Design review of a minibinder against a bacterial histidine kinase

A phenylalanine set between two lysines is the most distinctive residue of this site. It sits in a loop leading into a hydrophobic strand, with a helix nearby. The target is a bacterial histidine kinase, and the sequence used here may be a single domain of it.

Target sequence: MLCSDYQLSENDNLVSRSQAKRLTAGLDKFKKVVLDFSSINLIGQGFADEVFRVFQNDHPDIEIIPTNAGEDVMRMIMHVLNRK

Starting binder, 94 residues: PPLPEAAVRLLDRAAERVDDPAFRLRPGEDPADSVYLPVGLLPAGPPAEQPVFILIAALVDREALRARDPAARRRIARRGRRLAERVYRERFGQ

Co-folded model of the target and the binder:
């Protein structure tokens, strides 16, 4: 049972904050960033926080638009945006 | 070195999505200021113990969104693919 440690499908693994930093590297030159999540079922809290809160707070003039995001991905995004 | 097959497929899918409403530019928006990033599982440098979700940017050209001629759309999409390949190499090249 090699998959017993995963509660998720193999194509929706958690994404670390460092991977999110790699994604956002160089995006500060754009005004509009469309992220297409059609191949992703779930994102990690660290990834979502880095992209949608930390990077967004550092660049309030950049529009970040998630598209084709499933319910679980959108729930994580809303979770990090609603933290106090 | 050649791009991984998974990255080629993501870039090809981005080029096929040039008509996606999410890429539509609002009046006054400059296509050079916009980027489309397919989120996917990509290798990142040496064999990673975890797949990388890092995306390949495909610049969405406003002219591609408005082109009615399928051949013109394909030409614009191929240009976008070449730009995305360059960005991929810059982000993942050593």
């Amino acid at each position: 049972m090699l998959c017993s440690d995963y509660q998720l499908s193999e194509n929706d693994n958690l994404v670390s904050r460092s991977q999110a930093k790699r994604l956002t590297a160089g995006l500060d030159k754009f005004k509009k960033v469309v992220l297409d999540f059609s191949s992703i079922n779930l994102i990690g809290q660290g990834f979502a926080d880095e992209v949608f809160r930390v990077f967004q707070n550092d660049h309030p003039d950049i529009e970040i638009i998630p598209t084709n995001a499933g319910e679980d991905v959108m729930r994580m995004i809303m979770h990090v945006l609603n933290r106090k | 070195p050649p791009l991984p097959e998974a990255a080629v497929r993501l870039l090809d899918r981005a080029a096929e999505r040039v008509d996606d409403p999410a890429f539509r530019l609002r009046p006054g928006e400059d296509p050079a200021d916009s980027v489309y990033l397919p989120v996917g599982l990509l290798p990142a440098g040496p064999p990673a113990e975890q797949p990388v979700f890092i995306l390949i940017a495909a610049l969405v050209d406003r002219e591609a969104l408005r082109a009615r001629d399928p051949a013109a759309r394909r030409r614009i999409a191929r240009r976008g693919r070449r730009l995305a390949e360059r960005v991929y190499r810059e982000r993942f090249g050593q």

Every structure and outcome here is computed rather than measured, with each effect judged by comparing how well the predicted interfaces rate. Each step makes substitutions in the template, meaning the best design so far. The first template is the starting binder, which has no reliable predicted placement on the target.

Step 1. V35Y, in the binder's strand, underperforms the template in silico. A small branched side chain gives way to a large aromatic one. Neither version is placed reliably on the target, so no contact explains the difference, and the binder keeps V35.

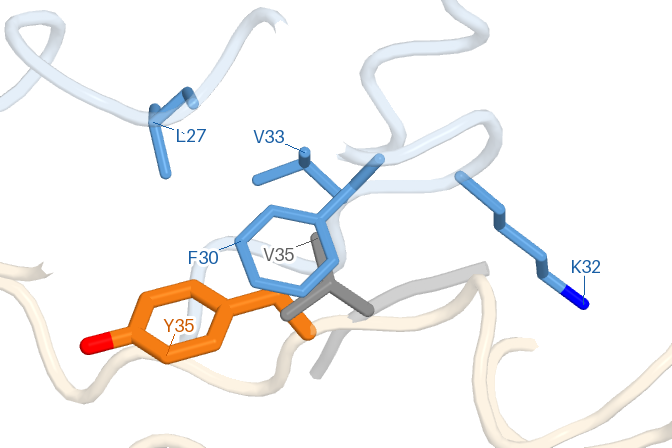
Binder substitution V35Y, with the old side chain in gray, the new one in orange and target residues L27, F30, K32 and V33 in blue. These views use one predicted model apiece and draw its polar contacts as dashes; the text goes by what most predictions agree on, which may be fewer bonds.

Step 2. D33Y+V35N also underperforms. The binder trades a loop acid for an aromatic ring and its strand valine for a polar amide, and its position stays uncertain. Both replacements for V35 give up a branched shape that favors strands, which may matter, but here the effect cannot be separated from that of D33Y.

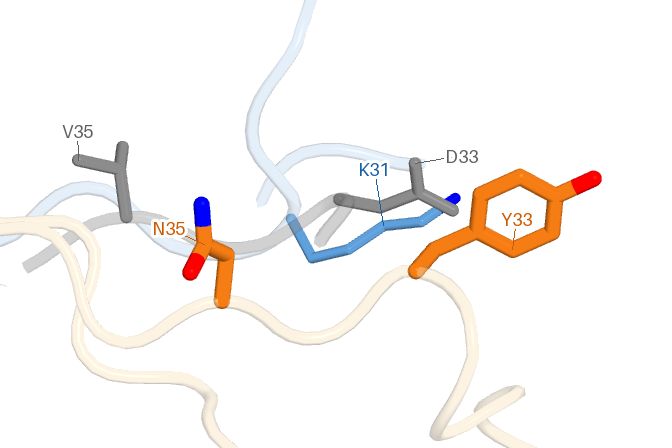
Binder substitutions D33Y+V35N, shown with target K31.

Step 3. With A22F+E29R, the design underperforms the template. Both are binder loop positions, one gaining bulk and the other reversing its charge. There is no dependable interface to inspect before or after, so the cause remains open and the pair is dropped.

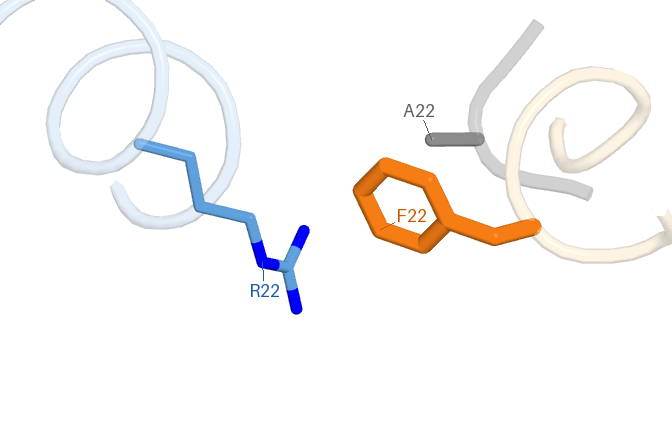
Binder substitution A22F, shown with target R22.

Step 4. Y36M underperforms in silico and is set aside. Methionine keeps this binder strand position hydrophobic but lacks tyrosine's flat ring and hydrogen-bonding hydroxyl. Either loss could matter, though the placement is too uncertain to tell.

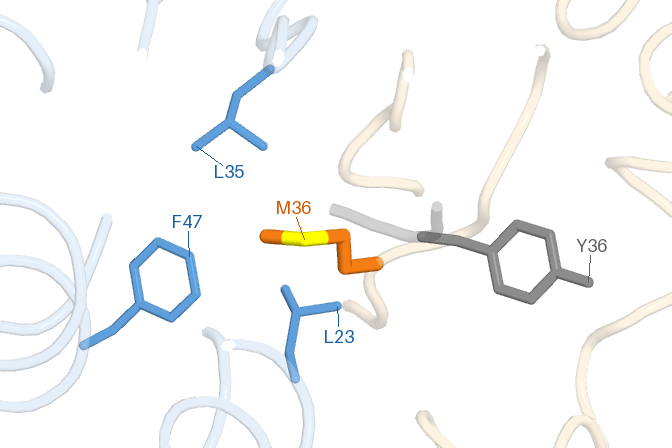
Binder substitution Y36M, with target L23, L35 and F47.

Step 5. D33E+F53M performs about level with the template. Unlike the template, this variant has a placement clear enough to read. Binder E33, in a loop, grazes target R22, while binder M53, in the third helix, rests against target F30 and forms a main-chain hydrogen bond with target K31. Methionine is a reasonable partner for an aromatic ring, but these contacts bring no clear gain, and neither substitution is carried forward.

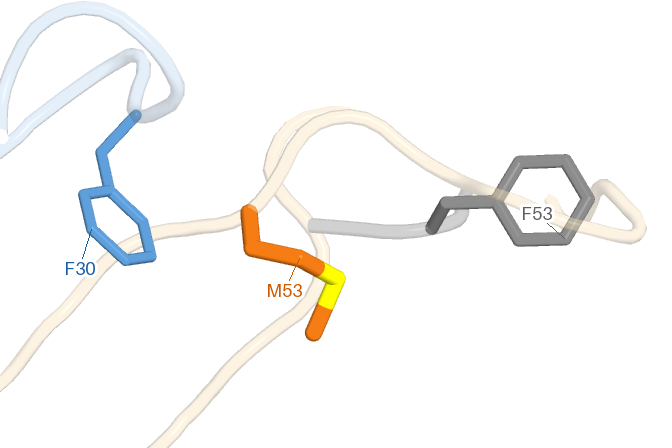
Binder substitution F53M, shown with target F30.

Step 6. R17G+A22V underperforms the template, which is still the starting binder. Glycine may loosen the binder's first helix, and valine adds bulk to the loop that follows. This is the second unsuccessful pair to enlarge binder A22, but without a settled placement or a single substitution, the cause cannot be assigned.

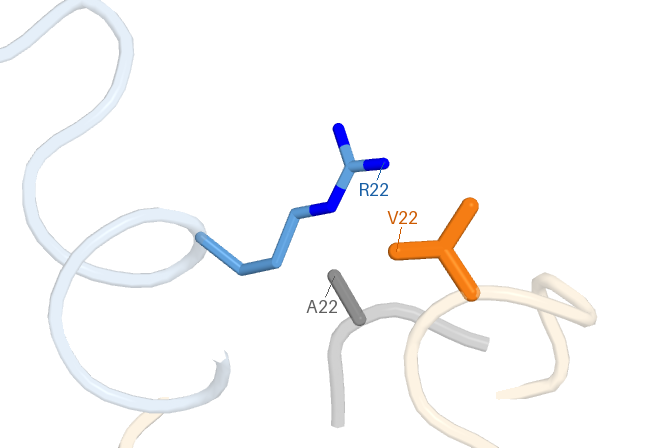
Binder substitution A22V, with target R22.

Step 7. The L37D variant underperforms in silico. It puts a charge into the binder's strand, using a residue that generally suits strands poorly. The lost hydrophobic surface may also count, although neither design offers trustworthy contacts to confirm it. L37 stays.

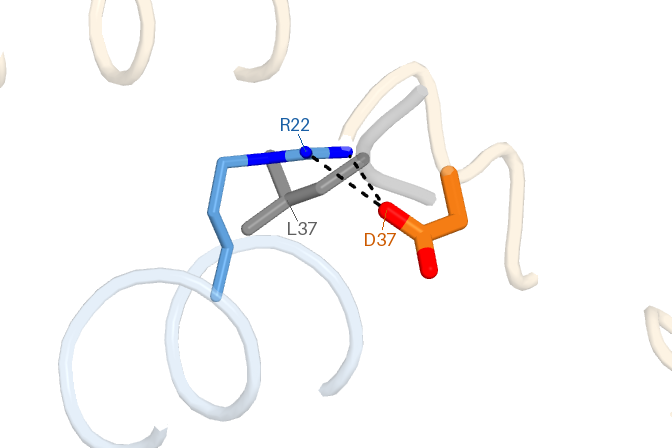
Binder substitution L37D, shown with target R22.

Step 8. P38M+P43L outperforms the template in silico. The binder now takes a defined position, with M38 in its strand lying against target D36, and L43 in its second helix brushing target L14 and I40. Next to M38, binder L37 forms main-chain hydrogen bonds with target V34 and D36, pairing the two strands. Proline restricts the backbone and has no amide hydrogen to donate, so removing it plausibly allows a more regular strand and helix. Neither substitution can be credited alone, and both enter the new template.

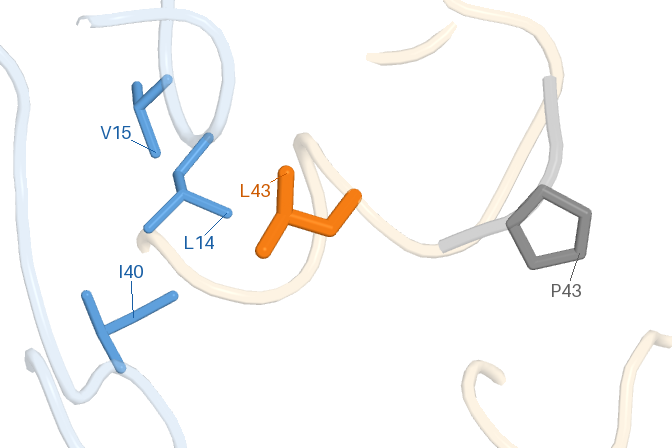
Binder substitution P43L, with target L14, V15 and I40.

Step 9. R24W underperforms the new template by a wide margin. Binder R24, in a loop, makes a backbone hydrogen bond to target K32, whereas the tryptophan variant has no reliable placement at all. That bond alone hardly explains so large a drop. The bulky ring or the lost charge may disturb the loop, and R24 is retained.

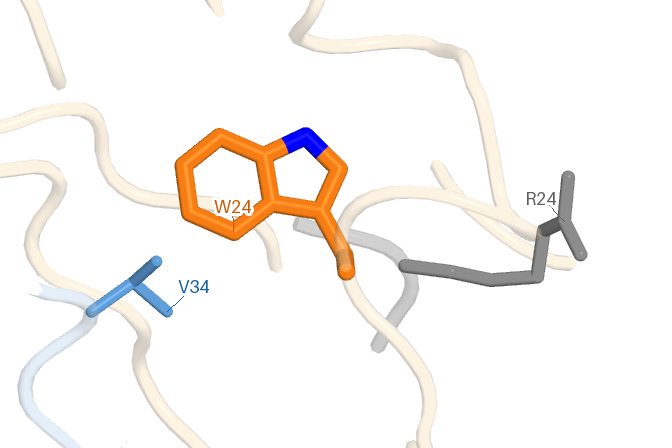
Binder substitution R24W, shown with target V34.

Step 10. R26D heavily underperforms in silico. In the template, this binder loop arginine forms a salt bridge with target E63 while lying close to the like charge of target K32. Aspartate might suit the lysine, but it would remove the bridge and set one acid near another. The variant loses its defined position, suggesting that the pairing with E63 matters more, and it is discarded.

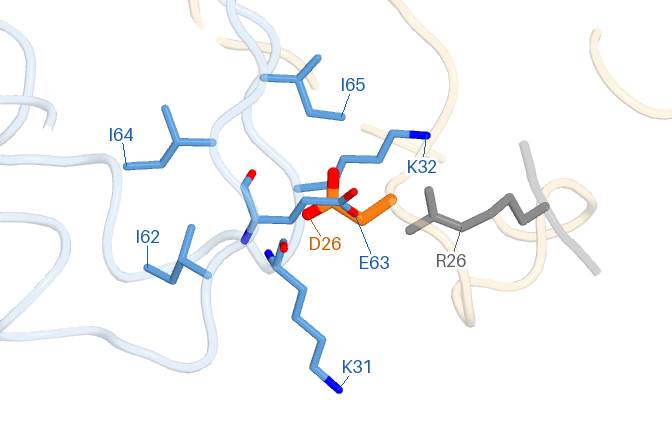
Binder substitution R26D, with target residues including K32, E63 and I65.

Step 11. S34V+M38E underperforms the template and is not kept. Both positions lie in the binder's strand, where S34 lightly touches target F30 and K32, and M38 leans on target D36. After the change, the placement becomes uncertain. Repulsion between the new glutamate and target D36 is a plausible cause, but the valine may contribute too.

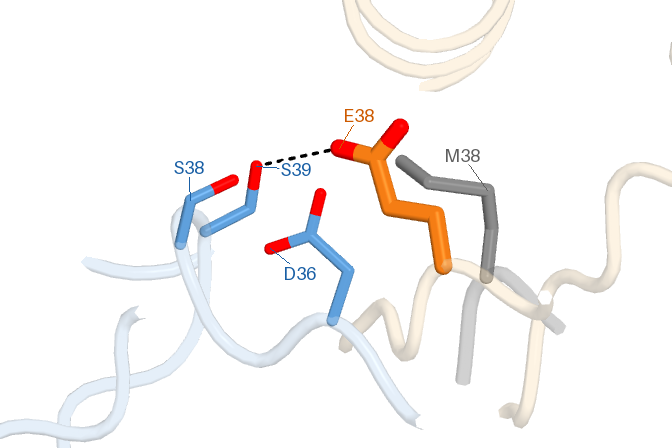
Binder substitution M38E, with target D36, S38 and S39.

Step 12. With R26N, the design underperforms by a large margin. Neutral asparagine avoids the charge conflict with target K32 and adds none with target E63, yet the binder again lacks a dependable position. Taken with step 10, this suggests that the main cost is losing arginine's reach and positive charge, and with them the salt bridge. The template keeps R26.

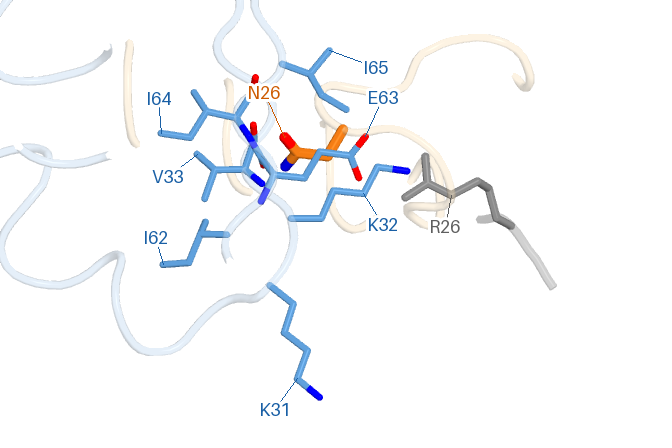
Binder substitution R26N, with target K31 to V33 and I62 to I65.

Step 13. A22I+L37F greatly underperforms in silico. In the template, binder A22 sits against target V34 from its loop, while binder L37 pairs with the target strand and contacts target L23, L27 and L35. Both replacements are hydrophobic but larger, and the variant no longer settles on the target. Crowding at either position could keep the strands apart, though the pair does not show which is responsible. Both are dropped.

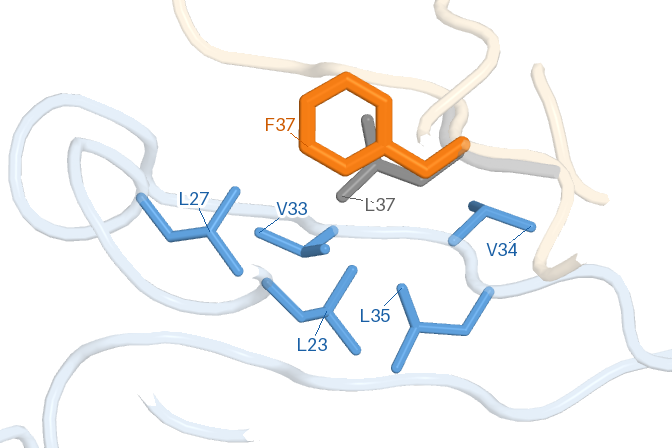
Binder substitution L37F, with target L23, L27, V33, V34 and L35.

Step 14. R13F+L42M likewise underperforms by a wide margin, leaving the template unchanged. Binder R13, in the first helix, has no persistent target contact, and binder L42, in the second, only skims target V15, Q19 and F47. Such light contacts do not explain why the variant loses its placement. An effect on the binder's own fold is possible.

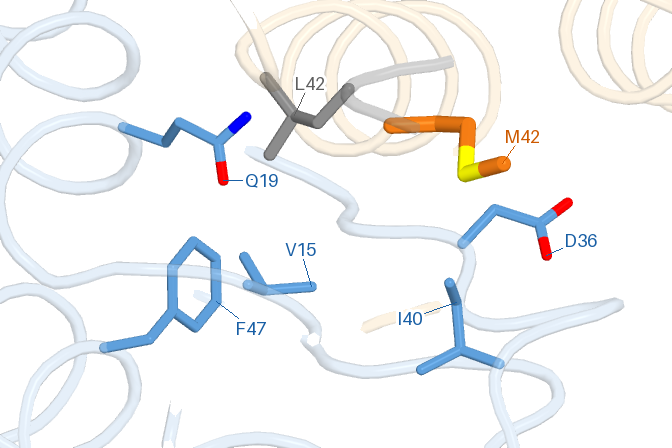
Binder substitution L42M, with target residues including V15, Q19 and F47.

Step 15. The R24K+S34V variant strongly underperforms the template. Its position is unresolved, whereas the template has binder R24's backbone hydrogen bond to target K32 and binder S34's light touch on target F30 and K32. Lysine preserves the loop's charge, but that does not rescue the pair. Position 24 also changes in step 9 and S34V also appears in step 11, so either could be responsible. Neither is kept.

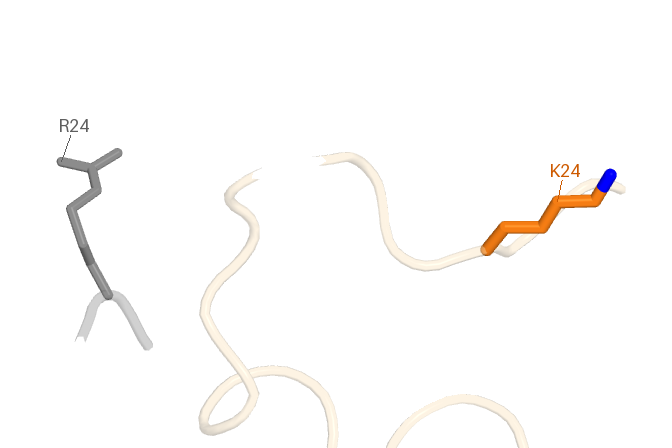
Binder substitution R24K, with no target residue near enough to be drawn.

Step 16. G45L outperforms the template in silico by a wide margin and is kept. Neither glycine nor leucine at this binder loop position makes a lasting target contact, and the differences appear elsewhere. Binder V39 gains packing against target I40, binder L55 against target K29, and binder A58 against target F30. Meanwhile, binder R17 loses a salt bridge with target D36, and binder L37 loses contact with target L23 and L27. Leucine allows fewer backbone shapes than glycine, so it may reshape the loop and bring the third helix onto the target, although this is an inference.

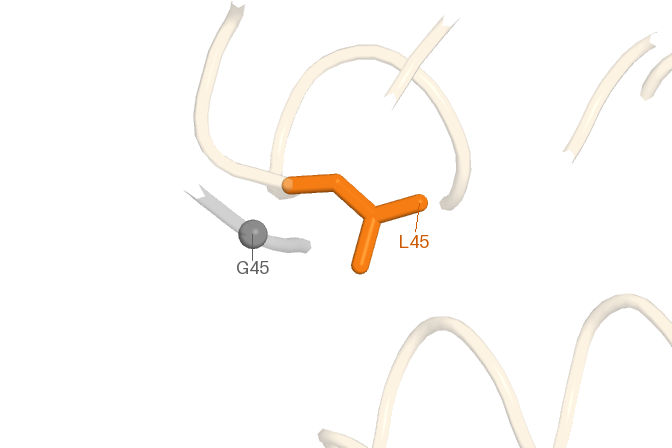
Binder substitution G45L, with no target residue close enough to be shown.

The best design overall is P38M+P43L+G45L. It far outperforms the starting binder in silico, and its interface is predicted with confidence.

Final binder sequence: PPLPEAAVRLLDRAAERVDDPAFRLRPGEDPADSVYLMVGLLLALPPAEQPVFILIAALVDREALRARDPAARRRIARRGRRLAERVYRERFGQ

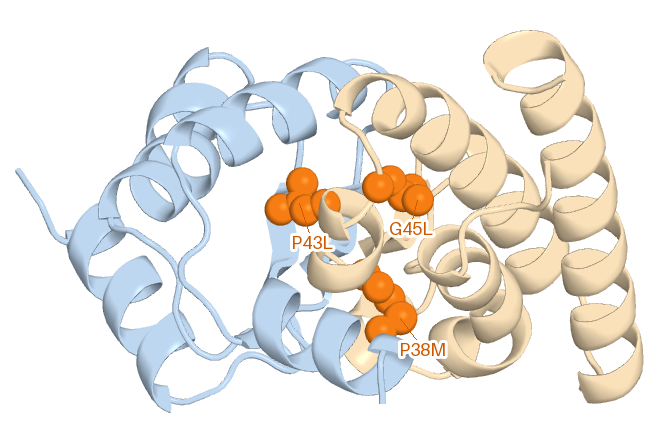
The whole final complex, with the target in pale blue, the binder in pale orange and the side chains that differ from the start as orange spheres.

The predictions favor a binder that lays a strand alongside the target's own. Binder D33, V35, L37 and V39 form main-chain hydrogen bonds along the target stretch from K31 to D36, and mostly aliphatic side chains support the pairing. Binder V35 meets target F30 and V33, binder L37 meets target L35, and binder V39 meets target L35, F37 and I40. Tyrosine appears to suit binder position 36, where it lies against target V34, D36 and T67 and hydrogen bonds to that aspartate.

Around the strand, the favored design has a small residue at binder position 22 and an aromatic one at 23, both against target V34. It keeps arginine at 24, and forms salt bridges from binder R26 to target E63 and from binder E29 to target K32. Hydrophobic I54, L55 and A58 in the binder's third helix cover target K29 and F30, while binder L43 and P47 reach Q19 and R22 on the target helix.

The predictions also favor methionine and leucine over the prolines at binder positions 38 and 43, tested only together, and leucine over glycine at 45, even without a direct contact. They disfavor a short acidic or neutral residue at binder position 26 and tryptophan at 24. Weaker evidence, from uncertain placements or paired substitutions, argues against acids at binder positions 37 and 38, loss of the tyrosine at 36, and added bulk at 22, 35 or 37.